The target is a bacterial nucleotidyltransferase domain-containing protein.

Target sequence: MLQERWAVACNDFNRIVSHIISTYRPLRIYQWGSLLHPEHFSEISDIDIALEGLSSPDEYFAILGDVMNMSSFPLDIIDLGKVDAETAAFIKQRGKLIYERESD

Starting minibinder sequence: NSDDEEEKDRVFRELQAIFRSLKKEVKRLLKEGNPEAAIKLVDEFMKVFIESFPDSQKEFVEKFLEYQEKYLKKLLKRFEDSD

In silico complex, binder last:
Amino acid sequence: MLQERWAVACNDFNRIVSHIISTYRPLRIYQWGSLLHPEHFSEISDIDIALEGLSSPDEYFAILGDVMNMSSFPLDIIDLGKVDAETAAFIKQRGKLIYERESD
Amino acid sequence: NSDDEEEKDRVFRELQAIFRSLKKEVKRLLKEGNPEAAIKLVDEFMKVFIESFPDSQKEFVEKFLEYQEKYLKKLLKRFEDSD
Repeated sequence: MLQERWAVACNDFNRIVSHIISTYRPLRIYQWGSLLHPEHFSEISDIDIALEGLSSPDEYFAILGDVMNMSSFPLDIIDLGKVDAETAAFIKQRGKLIYERESD
Repeated sequence: NSDDEEEKDRVFRELQAIFRSLKKEVKRLLKEGNPEAAIKLVDEFMKVFIESFPDSQKEFVEKFLEYQEKYLKKLLKRFEDSD
């Protein structure tokens, strides 16, 4: 039951990330939190995504508006450019880099 | 105007920090089996918080709060359904 919920959350995560990449092309995307740890996935687990290289807070809201209804799980999206350095380092250390934009 | 963009940036940084802390505390209360305290915390926070930002950023802050409310409702709903 929780493992099936984890699998649904992963599928939702993948669809959400694919949309963000194709539409907004941020510098980097990190997966983090309980989605990385299926053995710790629980009733209160959310989908955690951290984004790096957004152009503005307005772009953050555009992303949220596009993706918020793509899952029934709580969706927690963080703009790493707008948190303190210690918090950003913590998220990057605990997270998994899943997308990095190619240089031109 | 660049002063408005710097203020929005400053407000956005504060919003993310505050709501990261709120979500952490809500999850802690839920893990302790105290959803009533979690709901009360959210309700009290939202009433006071919306009044603490300047009118020039009101629409930006309200939009941010709207998404945070959707997150919290989903979190609380999933907790209640898991009984």

The structures and binding effects described here, however plausible, are computed predictions and have not been measured.

Step 1 introduces Q16Y/K63F/Y71F/S82N, and computed binding goes down sharply. In the binder's first helix, Gln16 hydrogen-bonds to the backbone of target Asp79 and Lys82, whereas tyrosine only rests against target Ile78 and Val83. In the third helix, Phe71 keeps the packing of Tyr71 but lacks the hydroxyl that bonds to target Asp46. These polar losses probably outweigh the wider contact of binder Phe63. The starting design remains the parent sequence, on which substitutions are made until a variant improves on it.

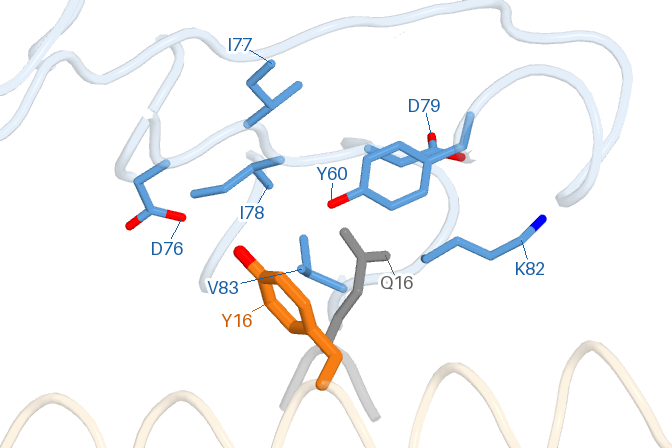
Q16Y near target Ile78, Asp79, Lys82 and Val83, with the old side chain in gray, the new one in orange and target residues in blue. Here and below, any dashes link polar atoms that lie close in one sampled model; the description keeps to bonds found in a majority of the models.

With R13Y/L30K/K31L/F60H in step 2, computed binding again goes far down. Binder Tyr13 lies along target Lys82, Val83 and Asp84 but gives up the arginine's hydrogen bond to the Gly81 backbone. Binder His60 no longer reaches target Pro57, and Lys30 puts a charged side chain against target Ile44. Making these hydrophobic contacts more polar may contribute to the loss.

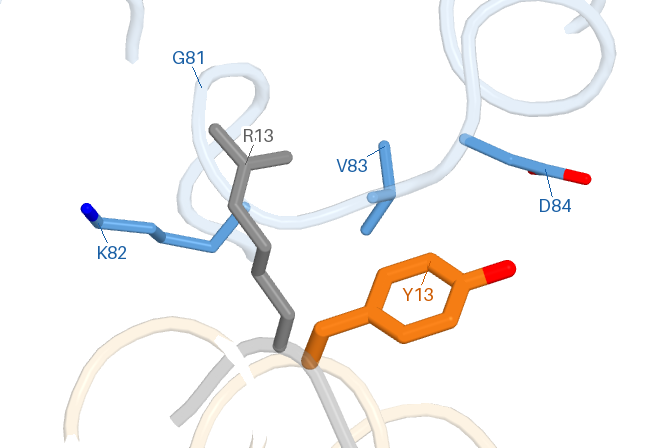
R13Y beside target Gly81, Lys82, Val83 and Asp84.

Step 3 tries F12K/R13W/F64L/K74P. Computed binding goes down steeply, and no reliable bound arrangement emerges. In the parent sequence, Phe12 nestles among target Pro57, Tyr60, Asp79 and Lys82, a site where lysine would replace a broad ring with a flexible, charged chain. Proline at binder position 74 could also distort the third helix.

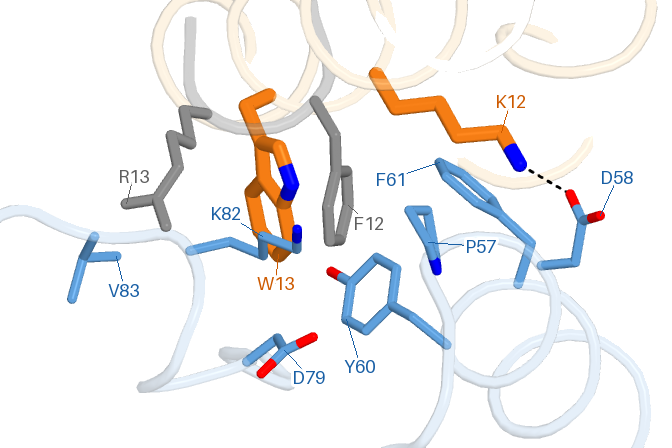
F12K/R13W with target Pro57, Tyr60, Asp79 and Lys82.

F64L/Y67F/L75T, in step 4, sends computed binding down. Binder Leu64 still meets target Tyr60 and Phe61, while Phe67 retains the tyrosine's packing without its hydrogen bond to the target Gly65 backbone. The small, polar Thr75 only grazes target Ile44 and Pro74, which leucine covered. Thinner hydrophobic packing is a reasonable explanation.

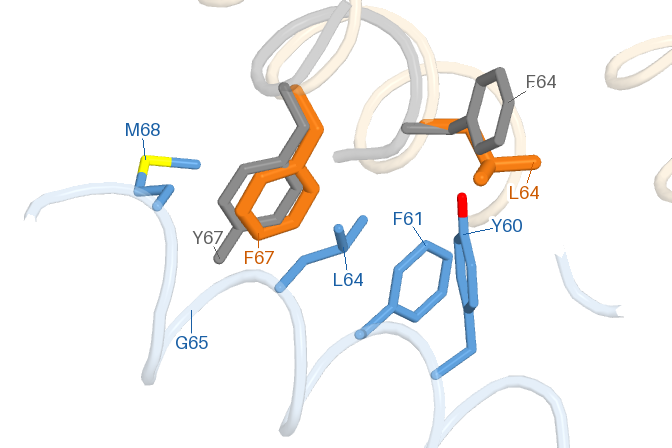
F64L/Y67F against target Tyr60, Phe61, Leu64, Gly65 and Met68.

For Q16Y/K23R/R78Y/F79Q in step 5, computed binding goes down by a wide margin. Binder Tyr78 gains hydrogen bonds to the backbone of target Ser72 and Phe73, but Gln79 nearly loses the contact that phenylalanine made with target Ile44. Binder Tyr16 now bonds to target Asp76, yet again forfeits the glutamine's backbone bonds. New hydrogen bonds evidently need not compensate for established contacts.

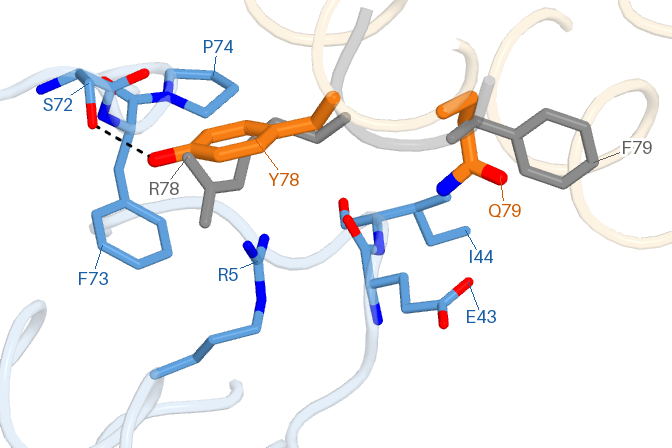
R78Y/F79Q near target Arg5, Ile44, Ser72, Phe73 and Pro74.

Step 6 makes K8W/D9R/K27F/F79L, and computed binding goes down heavily, leaving the binder without a dependable placement. In the parent sequence, Lys8, Asp9 and Lys27 form salt bridges with target Asp58, Lys82 and Asp46, respectively. The substitutions remove these pairings together, and Arg9 would face a like charge, so poorer electrostatic matching is a likely cause.

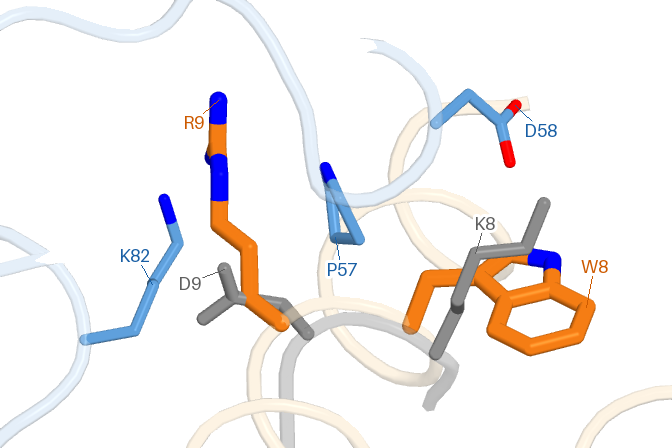
K8W/D9R overlaid on the parent sequence's pose, beside target Pro57, Asp58 and Lys82.

Computed binding also goes well down with D9F/K23N/K63L/S82E in step 7. Binder Phe9 touches target Pro57 and Lys82 but cannot pair with the lysine's charge. Binder Asn23 appears too short to reach target Asp76, the salt-bridge partner of Lys23. At the far end of the third helix, Glu82 pairs with target Arg5 but sits close to the negative Glu43, which may cancel the benefit.

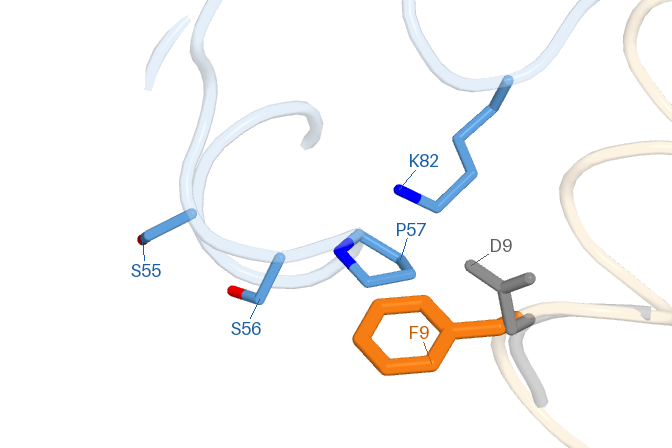
D9F next to target Pro57 and Lys82.

In step 8, K23R/L30W/K63V takes computed binding down. Binder Arg23 preserves the salt bridge to target Asp76, though not the lysine's packing against it. Binder Trp30 and Val63 keep their predecessors' partners, target Ile44 and Phe61, while binder Arg20 slips off target Thr87. These modest differences do not clearly explain the result.

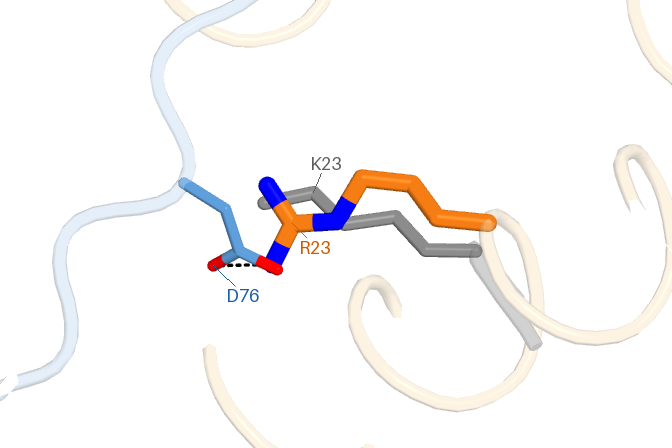
K23R facing target Asp76.

Step 9 brings D9N/K63T/L75I, and computed binding goes up. Binder Asn9 stays against target Lys82 without the salt bridge, showing that this charge pair is dispensable here. Binder Thr63 still touches target Phe61, and Ile75 covers target Ile44 and Pro74. Branched isoleucine may fit this nonpolar surface better, although the contacts single out no cause. This variant becomes the parent sequence.

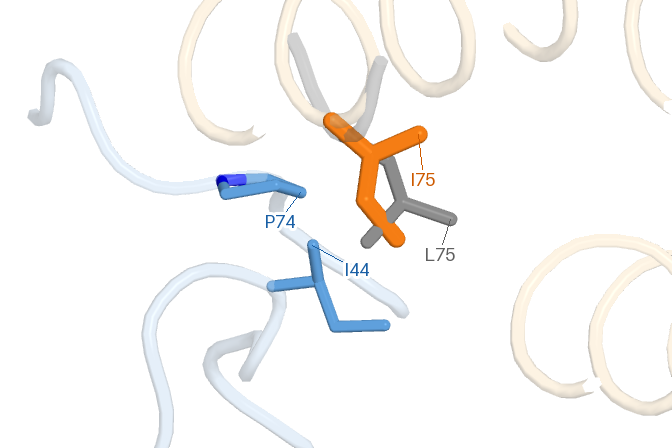
L75I against target Ile44 and Pro74.

Adding E66F/Y67F/R78N/D83N in step 10 makes computed binding go up further. Binder Glu66 had no lasting partner, whereas Phe66 lies against target Met68, extending the hydrophobic contact that Phe67 makes with target Phe61, Leu64, Gly65 and Met68. Binder Asn78 gives up the arginine's packing but keeps a bond to the target Ser72 backbone and removes a positive charge near target Arg5. Binder Asn83 makes no stable contact. Added burial and reduced repulsion may both help, and all four substitutions enter the parent sequence.

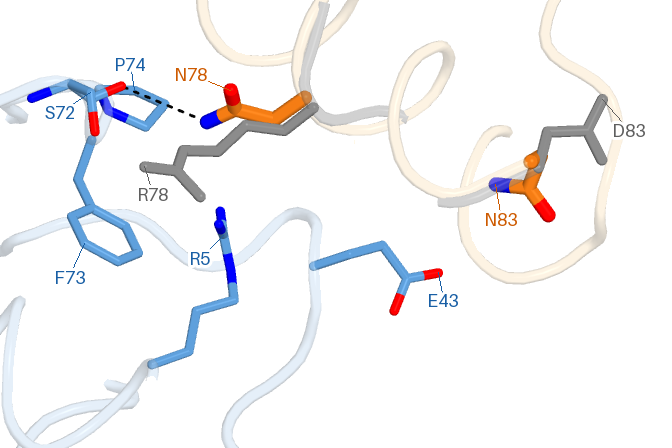
R78N/D83N with target Arg5, Glu43, Ser72, Phe73 and Pro74.

R20L/K74R/F79Y leaves computed binding essentially unchanged in step 11. Binder Leu20 trades target Thr87 for Ile78, and Tyr79 remains on target Ile44. Binder Arg74 keeps the lysine's bonds to the backbone of target Met68 and Ser71 and adds one to Phe73, but binder Asn78 lets go of target Ser72. Gains and losses seem to balance, and the parent sequence is retained.

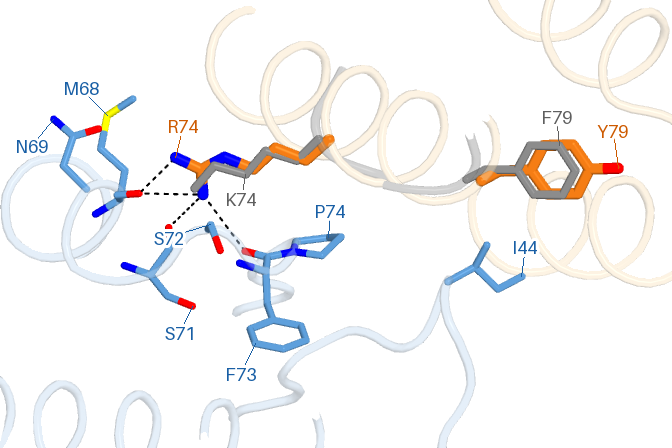
K74R/F79Y beside target Ile44, Met68, Ser71, Phe73 and Pro74.

Step 12 tests N9Q/F67S/N78Y/F79W, for which computed binding goes down sharply. Binder Ser67 touches only target Leu64, abandoning Phe61, Gly65 and Met68, and neighboring binder Phe66 also leaves Met68. Binder Gln9 and Tyr78 gain hydrogen bonds to target Lys82 and Arg5, respectively, but these apparently cannot offset uncovering the hydrophobic face of the target helix.

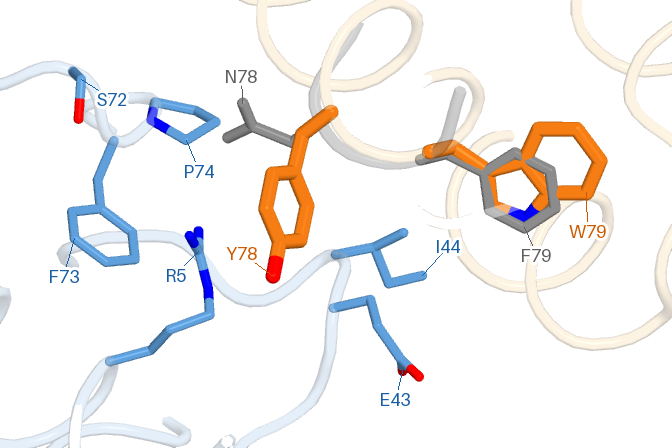
N78Y/F79W near target Arg5, Glu43 and Ile44.

Under R13Q/K31I/Y71K in step 13, computed binding goes down. Binder Lys71 forms a salt bridge with target Asp76 but loses the tyrosine's hydrogen bond to Asp46 and its contact with Pro74. Binder Leu30 and Ile75 come away from target Ile44, and Phe66 from target Met68. The tyrosine may help seat the binder in a way that an extra charge pair cannot.

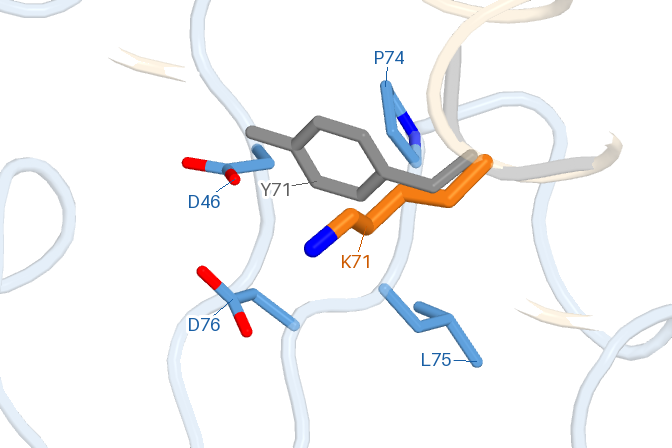
Y71K among target Asp46, Pro74, Leu75 and Asp76.

Step 14 substitutes F12R/L30E/F67Y. Computed binding goes far down, and the model finds no convincing complex. Binder Arg12 would bring charge to the site beside target Pro57 and Tyr60, as would Glu30 beside target Ile44. These are likelier causes than binder Tyr67, which earlier designs accommodated.

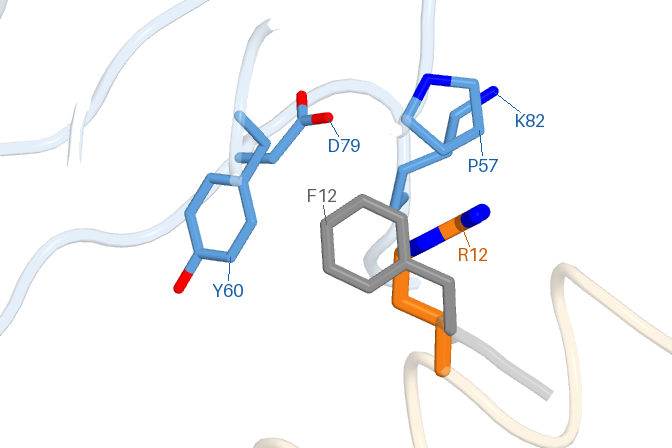
F12R with target Pro57, Tyr60, Asp79 and Lys82.

With R13Q/N78V/S82M in step 15, computed binding goes down. Binder Gln13 adds a contact with target Val83, and Met82 stays on target Glu43. Binder Val78 also touches Glu43, but its side chain cannot replace the asparagine's bond to the target Ser72 backbone. Binder Ile75 loses target Ile44, suggesting a looser fit at this end of the helix.

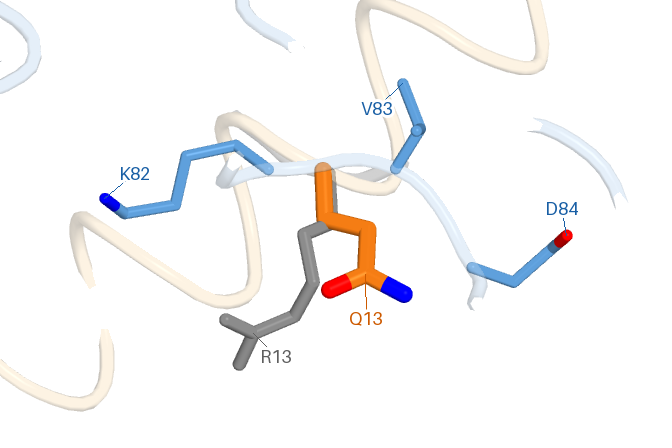
R13Q beside target Lys82, Val83 and Asp84.

F12Y/F67M/Y71W/K74M, in step 16, drives computed binding steeply down, with no trustworthy binding mode. Binder Trp71 lacks the hydroxyl that engaged target Asp46, and Met74 cannot donate the lysine's hydrogen bonds to the target backbone. Even the conservative change at binder Phe12 might crowd its site, though the individual effects cannot be separated.

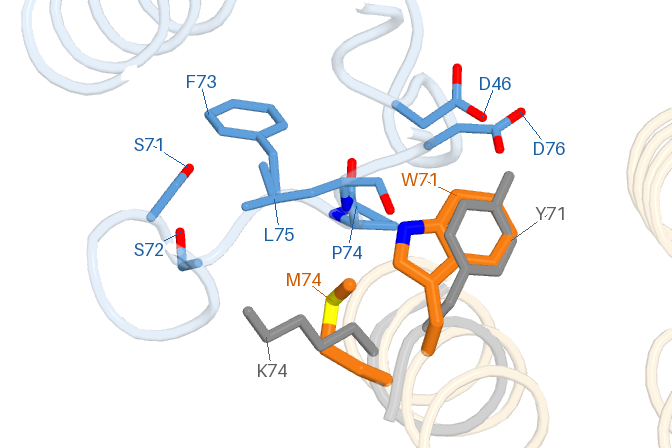
Y71W/K74M overlaid on the parent sequence's pose, near target Asp46, Ser71, Pro74 and Asp76.

The best design is the product of step 10, carrying D9N/K63T/E66F/Y67F/L75I/R78N/D83N. Its computed binding is above that of the start, and its interface is predicted with confidence.

Final sequence: NSDDEEEKNRVFRELQAIFRSLKKEVKRLLKEGNPEAAIKLVDEFMKVFIESFPDSQKEFVETFLFFQEKYLKKILKNFEDSN

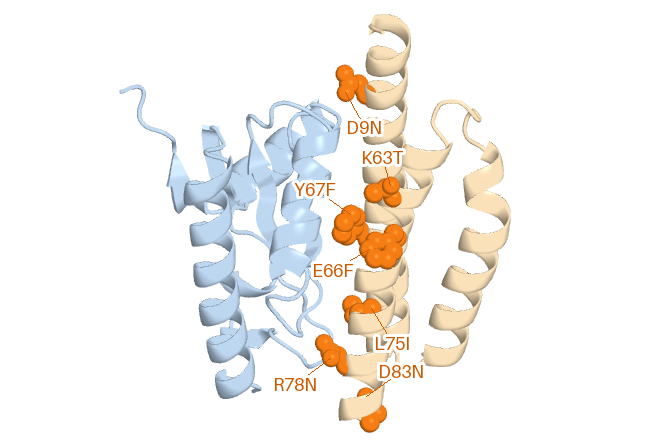
The final complex, with the target in pale blue, the binder in pale orange and side chains that differ from the start as orange spheres.

The predictions favor a binder whose first and third helices cover the target's hydrophobic patches, although every lesson comes from substitutions made in groups. Phenylalanine suits binder position 12, beside target Pro57 and Tyr60; every variant replacing it lacks a reliable pose. Phenylalanines at binder positions 60, 64, 66 and 67 cover the target helix from Pro57 to Met68, while binder Leu30, Ile75 and Phe79 gather around target Ile44.

The favored polar residues have specific partners. Binder Gln16 bonds to the backbone of target Asp79 and Lys82, Tyr71 to target Asp46, and lysine or arginine at binder position 74 to the backbone of target Met68 and Ser71. Binder Lys23 and Lys27 complement target Asp76 and Asp46, and neutral Asn78 reaches target Ser72 without repelling Arg5. The predictions argue against charged or small polar residues at the main hydrophobic contacts, and against trading these established polar interactions for extra bulk.